The target was a bacterial 6-phospho-beta-glucosidase.

Target sequence: MSQKLKVVTIGGGSSYTPELLEGFIKRYHELPVSELWLVDVEGGKAKLDIIFDLCQRMIDNAGVPMKLYKTLDRREALKDADFVTTQLRVGQLPARELDERIH

Starting nanobody (VHH), numbered sequentially along the chain: EVQLVESGGGLVQPGGSLRLSCAASGGSFSLYIIGWFRQAPGKEREFVAAINTKLNVPAYADSVKGRFTISADNSKNTAYLQMNSLKPEDTAVYYCAKDLDEDEYDWGQGTLVTVSS

Computed backbone of the complex, before any changes:
Amino acid sequence: MSQKLKVVTIGGGSSYTPELLEGFIKRYHELPVSELWLVDVEGGKAKLDIIFDLCQRMIDNAGVPMKLYKTLDRREALKDADFVTTQLRVGQLPARELDERIH
Amino acid sequence: EVQLVESGGGLVQPGGSLRLSCAASGGSFSLYIIGWFRQAPGKEREFVAAINTKLNVPAYADSVKGRFTISADNSKNTAYLQMNSLKPEDTAVYYCAKDLDEDEYDWGQGTLVTVSS
Repeated sequence: MSQKLKVVTIGGGSSYTPELLEGFIKRYHELPVSELWLVDVEGGKAKLDIIFDLCQRMIDNAGVPMKLYKTLDRREALKDADFVTTQLRVGQLPARELDERIH
Repeated sequence: EVQLVESGGGLVQPGGSLRLSCAASGGSFSLYIIGWFRQAPGKEREFVAAINTKLNVPAYADSVKGRFTISADNSKNTAYLQMNSLKPEDTAVYYCAKDLDEDEYDWGQGTLVTVSS
């Protein structure tokens, strides 16, 4: 049984989330992310739903056993998370940080 | 700076088809998610379809799934919205936008689609 690896992306309704996901898919054999959670706030729900649909199709096309979740409840998302990333906008270009809070 | 221009709208009968174009200039089209939105008179603008032009991955609003297909041709810096099985409720001005932009300042004139007998 492969190790369960849960990644949570705060601000997951970002237009750059598909690029983050592409990276996890390409490196799946090195870092087999089993769950990816996209978290946003109520005001970002419409964009989150669009980004979720794009990302789900990417996962389906790639055939990797990664489960994708979306939520507005960050406590639910952060439960037992192995890594947390954030989507931070700097001049219309996102910046993100992979935070290894569990070592 | 990338600028987007919509075209291809027109008058069509129910059940008919149209193809809309969203042409980009001033930069690489492949750096963006391109979205189509529409606004009927007196209604709020609503999402129709989007495509990640780099990865060629689409998403659709439930109301258009199975009838509309979004695609991108990066060699022409153009996204297309193929609209089939058109209904009167599809009547609207259609707009394209980059990165699912929520701000009004990037919206152009749009292209009018009228579905009527």

All structures and binding outcomes described here were predicted by computation, and none was measured in an assay.

## Variant 1: positions 58 and 99

With P to M at position 58 and D to A at position 99, the binder was predicted to associate far less readily than the starting design, which remained the reference. Binder P58 in CDR2 had rested against target R57 and hydrogen-bonded to it through the backbone, while binder D99 in CDR3 had contacted target S15. The variant could not be placed reliably on the target, and the effects of the two mutations could not be separated.

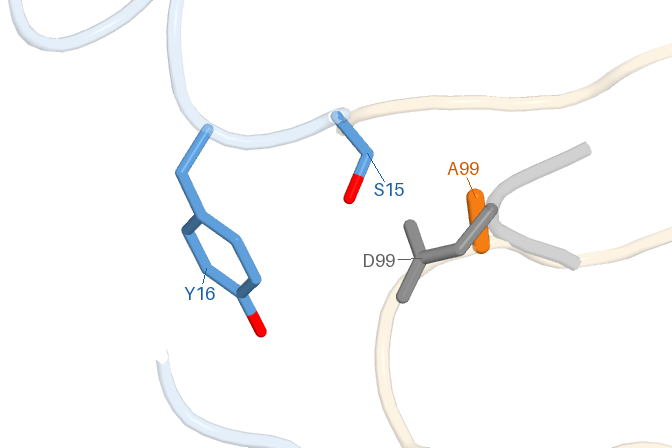
D to A at position 99, overlaid on the reference pose near target S15 and Y16, with the old side chain gray, the new one orange and target residues blue. These views use one predicted model apiece and draw its polar contacts as dashes; some don't hold up in repeat predictions, and the text doesn't count them.

## Variant 2: positions 50, 52 and 55

The variant carrying A to N at position 50, N to D at position 52 and L to E at position 55 was dropped, as its predicted binding was far worse. Of these CDR2 residues, A50 and N52 had only grazed the target, whereas L55 had lain against target E22 and M58. No dependable binding mode emerged. A glutamate at 55 may have removed a nonpolar contact and been repelled by target E22, although it was not tested alone.

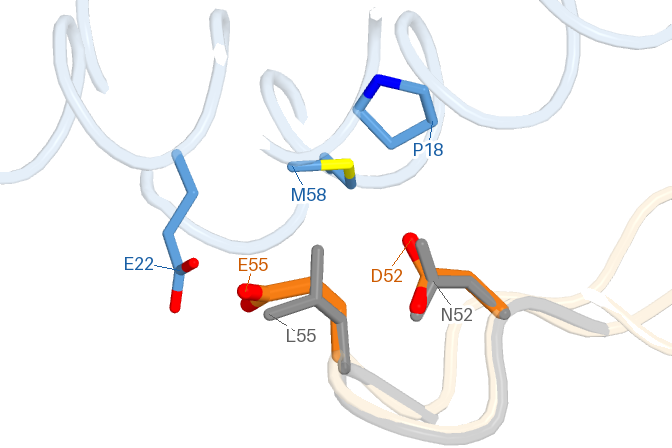
L to E at position 55 and N to D at position 52, overlaid on the reference pose beside target P18, E22 and M58.

## Variant 3: positions 54 and 57

The binder with K to N at position 54 and V to W at position 57 was predicted to underperform the reference by a wide margin. In CDR2, K54 had formed salt bridges with target E19 and E22, and V57 had nestled against target L54, R57 and M58. The variant's placement was uncertain. Losing the positive charge, crowding the target helix with a bulky indole, or both could have been responsible.

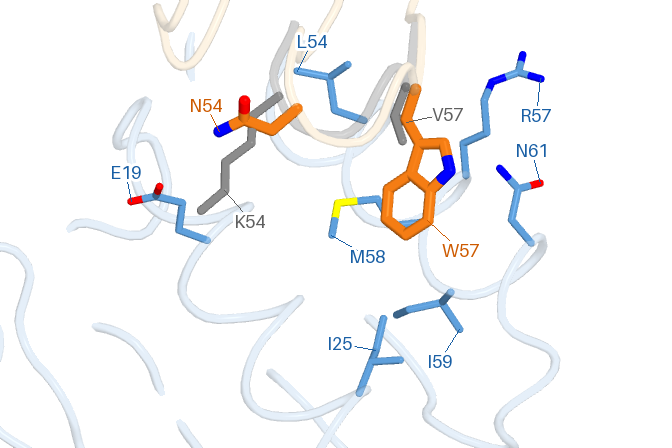
V to W at position 57 and K to N at position 54, overlaid on the reference pose with target residues including E19, L54, R57 and M58.

## Variant 4: positions 57, 58 and 99

Together, V to M at position 57, P to E at position 58 and D to S at position 99 greatly weakened predicted binding. The first two changed the binder's contacts around target R57, and the third replaced a residue touching target S15. Methionine preserved nonpolar character but may have fitted less well than the compact valine. Without a reliable model of the complex, the loss could not be assigned to any one mutation.

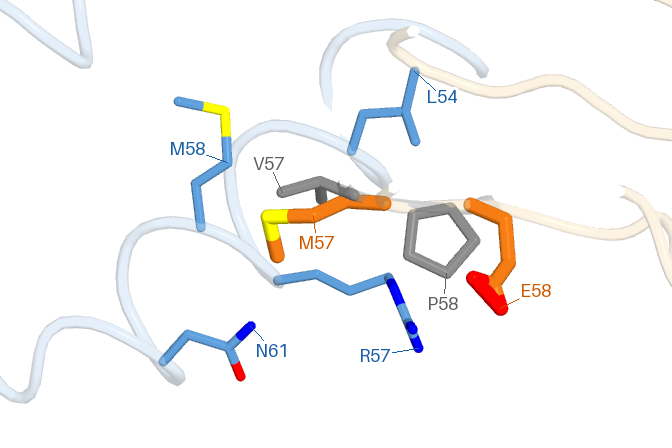
V to M at position 57 and P to E at position 58, with target L54, R57, M58 and N61.

## Variant 5: positions 59 and 100

After A to Q at position 59 and L to F at position 100, the binder was expected to associate much less readily than the reference. Binder A59 in CDR2 had sat against target L54, and binder L100 in CDR3 against target K47 and I50. Both replacements were larger, so crowding along this target helix was plausible, but no trustworthy pose was available to confirm it.

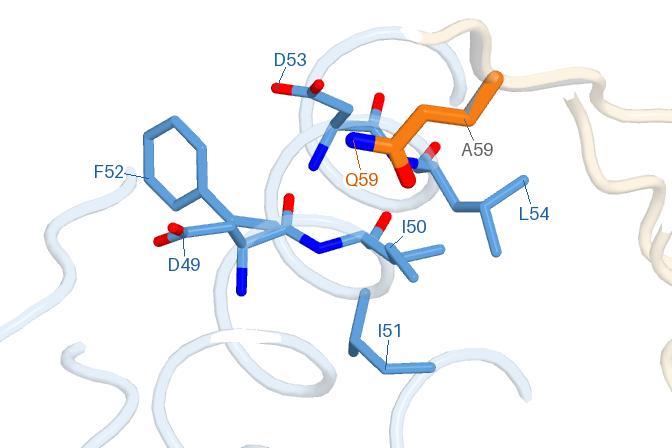
A to Q at position 59, overlaid on the reference pose alongside target D49 through L54.

## Variant 6: positions 52 and 101

The variant with N to D at position 52 and D to E at position 101 was kept as the new reference, since it was predicted to bind better. Binder D52 brushed target P18 and L54, as the asparagine had, and CDR3 position 101 made no persistent contact before or after. Elsewhere, the backbone of binder D99 gained a hydrogen bond to target K47, suggesting an indirect effect on the loop that could not be credited to either mutation alone. The tolerance of D52 here also pointed toward positions 50 and 55 as the likelier source of the loss in variant 2.

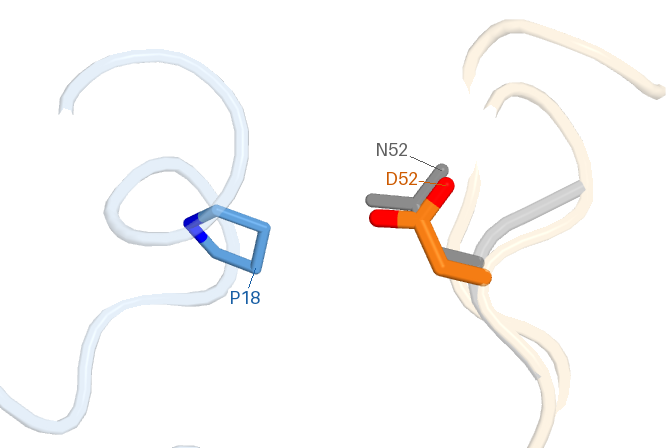
N to D at position 52, with target P18.

## Variant 7: positions 55, 57 and 99

The binder with L to W at position 55, V to E at position 57 and D to T at position 99 fell far short of the reference in predicted binding. Binder L55 had contacted target P18, E22 and M58, binder V57 had covered target L54, R57 and M58, and binder D99 had reached target S15 and K47. No convincing complex was obtained. A carboxylate beside target L54 and M58 may have been costly despite the nearby arginine, and the tryptophan or threonine could also have contributed.

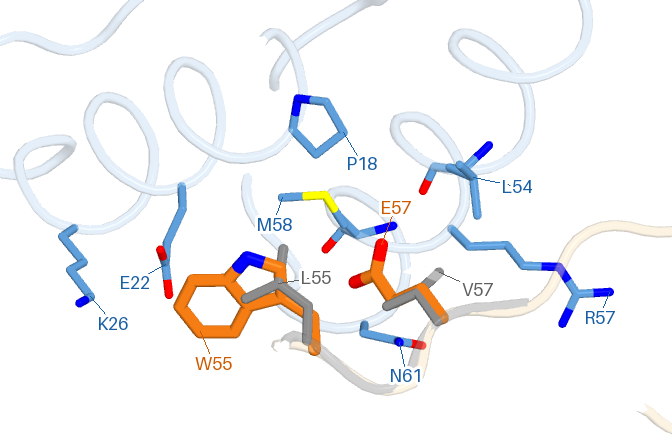
L to W at position 55 and V to E at position 57, overlaid on the reference pose with target residues including P18, E22, L54, R57 and M58.

## Variant 8: position 58

P to R at position 58 strengthened predicted binding, and this variant became the reference. The proline had leaned on target R57 and made a backbone hydrogen bond to it, whereas the arginine only skimmed target L54 and R57. The contacts therefore did not explain the gain, though the result indicated that the proline's interactions were dispensable.

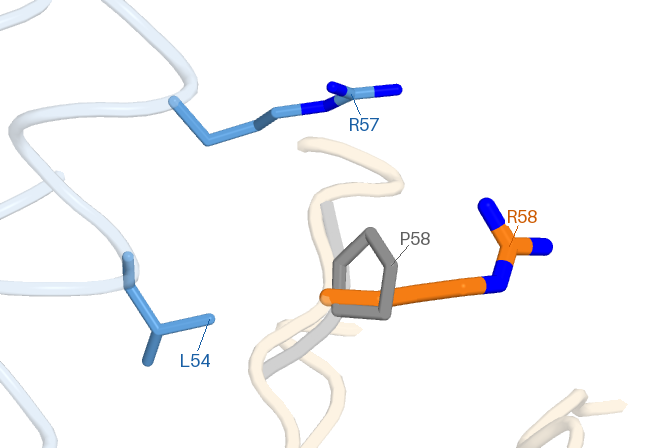
P to R at position 58, with target L54 and R57.

## Variant 9: positions 52 and 57

With D to G at position 52 and V to W at position 57, the binder was computed to associate far less readily than the reference. Binder D52 had made only marginal contact, while V57 had remained seated on target L54, R57 and M58. The variant had no well-defined pose. Glycine may have loosened CDR2, but the recurrence of W57 from variant 3 suggested that this site had little room for a large ring.

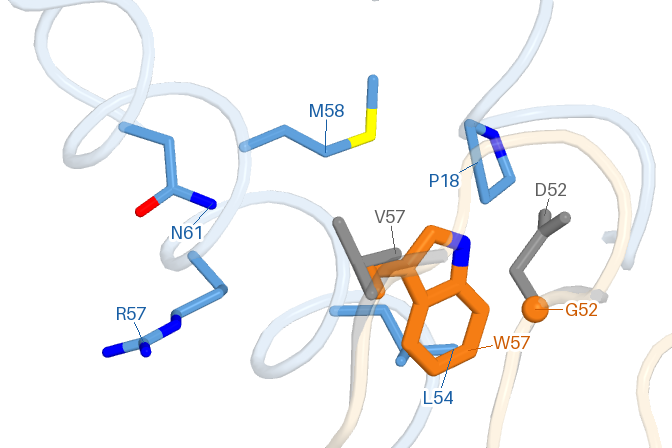
V to W at position 57 and D to G at position 52, overlaid on the reference pose with target P18, L54, R57, M58 and N61.

## Variant 10: positions 59 and 100

The variant combining A to K at position 59 with L to F at position 100 was discarded for much poorer predicted binding. Binder A59 had abutted target D53 and L54, and binder L100 had contacted target K47, I50 and I51. Lysine might in principle have paired with target D53, but no reliable arrangement was found. As in variant 5, a long side chain at 59 came with F100, so excess bulk at either site remained a possible cause.

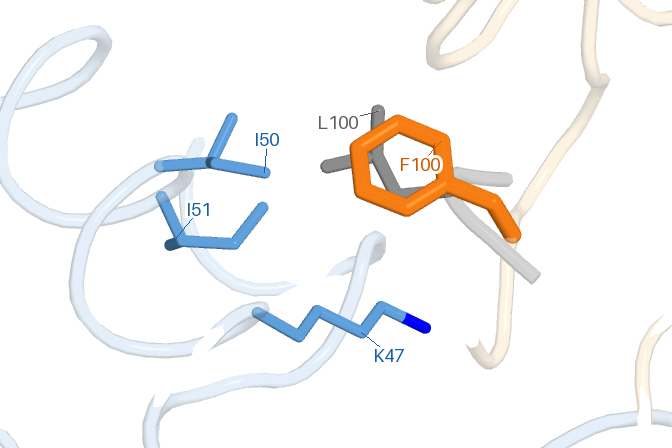
L to F at position 100, overlaid on the reference pose with target K47, I50 and I51.

## Variant 11: position 50

The binder with A to V at position 50 roughly matched the reference in predicted binding, and the mutation was not carried forward. Valine settled against target I50 and L54, which alanine had scarcely reached. The site apparently had room for a slightly larger nonpolar group, but the added contact brought no clear benefit.

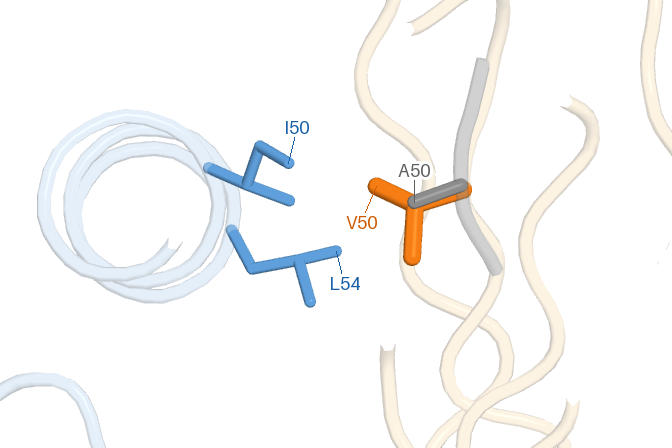
A to V at position 50, with target I50 and L54.

## Variant 12: position 99

D to Y at position 99 weakened predicted binding, leaving the reference unchanged. The aspartate's contact with target S15 and its backbone hydrogen bond to target K47 gave way to tyrosine packing against target K47 and I50. The binder shifted, and its L100 lost contact with target K47, I50 and I51. The tyrosine thus appeared to displace its neighbor from the helix without making up for it.

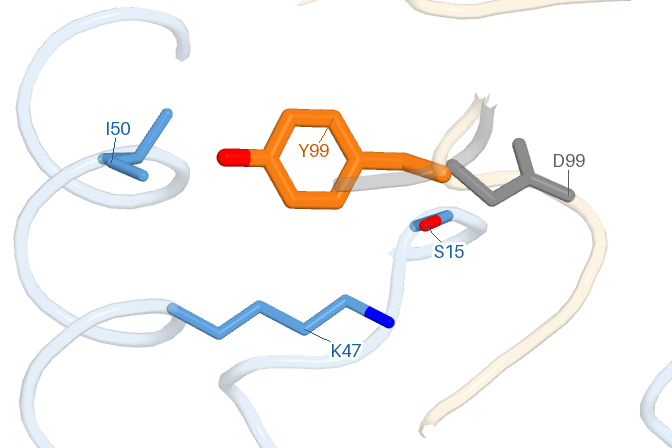
D to Y at position 99, with target S15, K47 and I50.

## Variant 13: position 33

With I to H at position 33, the binder was predicted to associate far less readily than the reference. This CDR1 isoleucine had spanned target S15, P18 and L54, linking a loop and two helices. The variant could not be positioned with confidence. The flat, more polar imidazole was probably a poor match for this largely nonpolar surface.

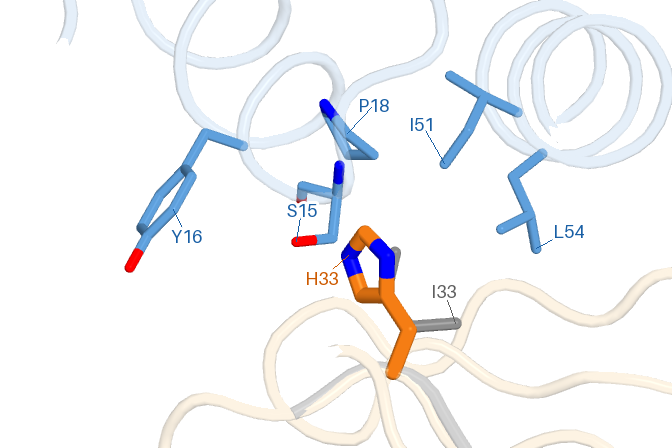
I to H at position 33, overlaid on the reference pose with target S15, Y16, P18, I51 and L54.

## Variant 14: positions 32, 99 and 105

The variant with Y to S at position 32, D to Y at position 99 and Y to L at position 105 was retained as the new reference, with better predicted binding. Where binder D99 had reached only target S15 and K47, Y99 hydrogen-bonded to the backbone of target G13 and K47 and lay against S15, K47, I50 and I51. Binder L105 in CDR3 engaged target A46, K47 and I50, whereas Y105 had made no lasting contact. CDR1 position 32 had no stable contact in either form.

The binder also shifted, bringing its framework F37 against target A46 and its F47 against target D49 and D53. In exchange, binder L55 lost target E22, and binder L100 lost target K47 and I50. Because Y99 alone had been unfavorable in variant 12, the gain depended on one or both accompanying mutations. One reading was that L105 took over the surface vacated by L100, although an indirect role for S32 was not excluded.

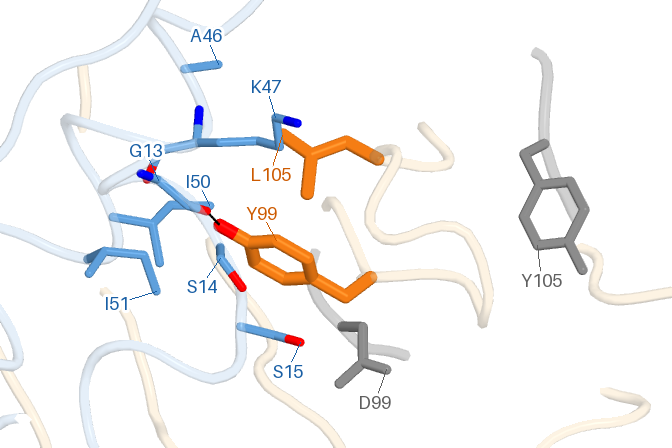
D to Y at position 99 and Y to L at position 105, with target G13, S14, S15, A46, K47, I50 and I51.

## Variant 15: position 54

The binder with K to R at position 54 was predicted to bind about as well as the reference and was not adopted. The lysine's salt bridge with target E19 was replaced by a hydrogen bond from arginine to the backbone of target S15. The two polar interactions may have been of similar value.

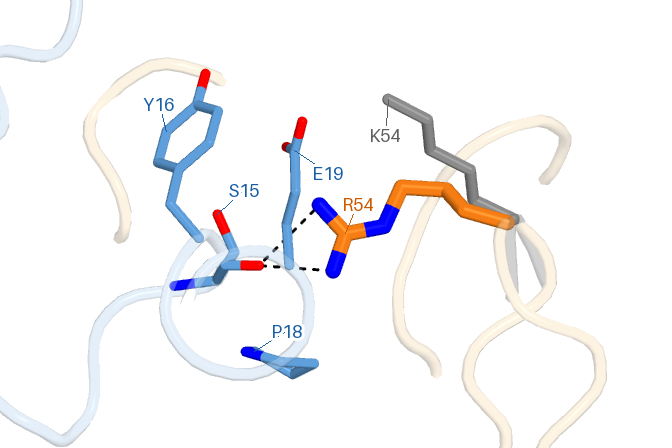
K to R at position 54, with target S15, Y16, P18 and E19.

## Variant 16: position 33

I to N at position 33 sharply weakened predicted binding, and the reference stood. The isoleucine had rested on target S15 and L54, and no credible pose was found with asparagine. Together with the histidine result, this suggested that the position needed a nonpolar side chain, since polar residues of quite different shapes both fared poorly.

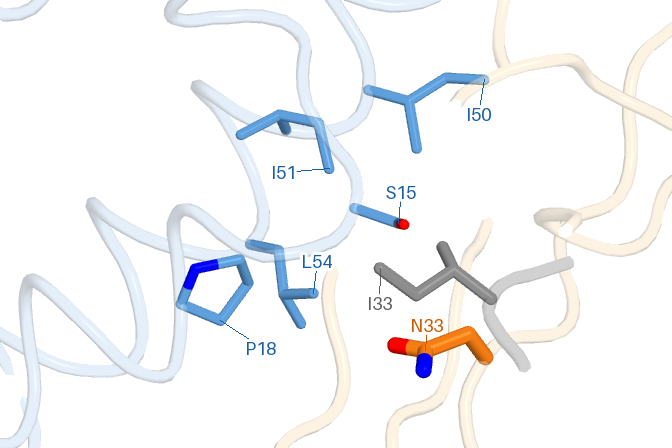
I to N at position 33, overlaid on the reference pose with target S15, P18, I50, I51 and L54.

## Final design

Variant 14 was the best design overall. It carried Y to S at position 32, N to D at position 52, P to R at position 58, D to Y at position 99, D to E at position 101 and Y to L at position 105. Its predicted binding was far better than that of the starting design, and its interface was modelled with moderate confidence.

Final sequence: EVQLVESGGGLVQPGGSLRLSCAASGGSFSLSIIGWFRQAPGKEREFVAAIDTKLNVRAYADSVKGRFTISADNSKNTAYLQMNSLKPEDTAVYYCAKYLEEDELDWGQGTLVTVSS

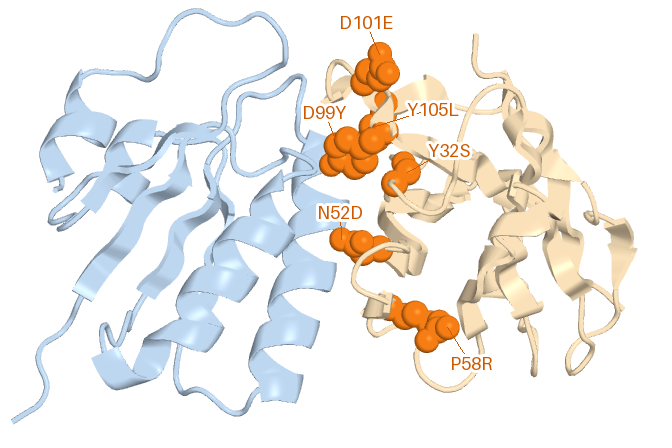
The final complex, with the target pale blue, the binder pale orange and the side chains that differ from the start as orange spheres.

The predictions favored nonpolar coverage of the target helix running from A46 to M58. On the binder, this meant an aliphatic I33 and compact residues at 50, 57 and 59 around target L54, with L55 against target P18 and M58. Binder L105 and the framework aromatics F37, F47 and W107 covered the region around target A46 and I50, although the framework positions were never varied. Polar contacts complemented this surface: a basic residue at binder position 54 reached target E19 or S15, the unmutated binder D103 hydrogen-bonded to target S14, S15 and K47, and binder Y99 combined packing with hydrogen bonds to the target backbone. That tyrosine was favored only in the company of S32 and L105, while arginine was preferred to proline at 58 for reasons the contacts did not reveal.

The predictions argued most directly against polar residues at binder position 33 and against introducing Y99 alone. On the weaker evidence of combined mutations, they also disfavored bulky or acidic residues at 55 and 57, removal of the positive charge at 54, and long side chains at 59 paired with phenylalanine at 100.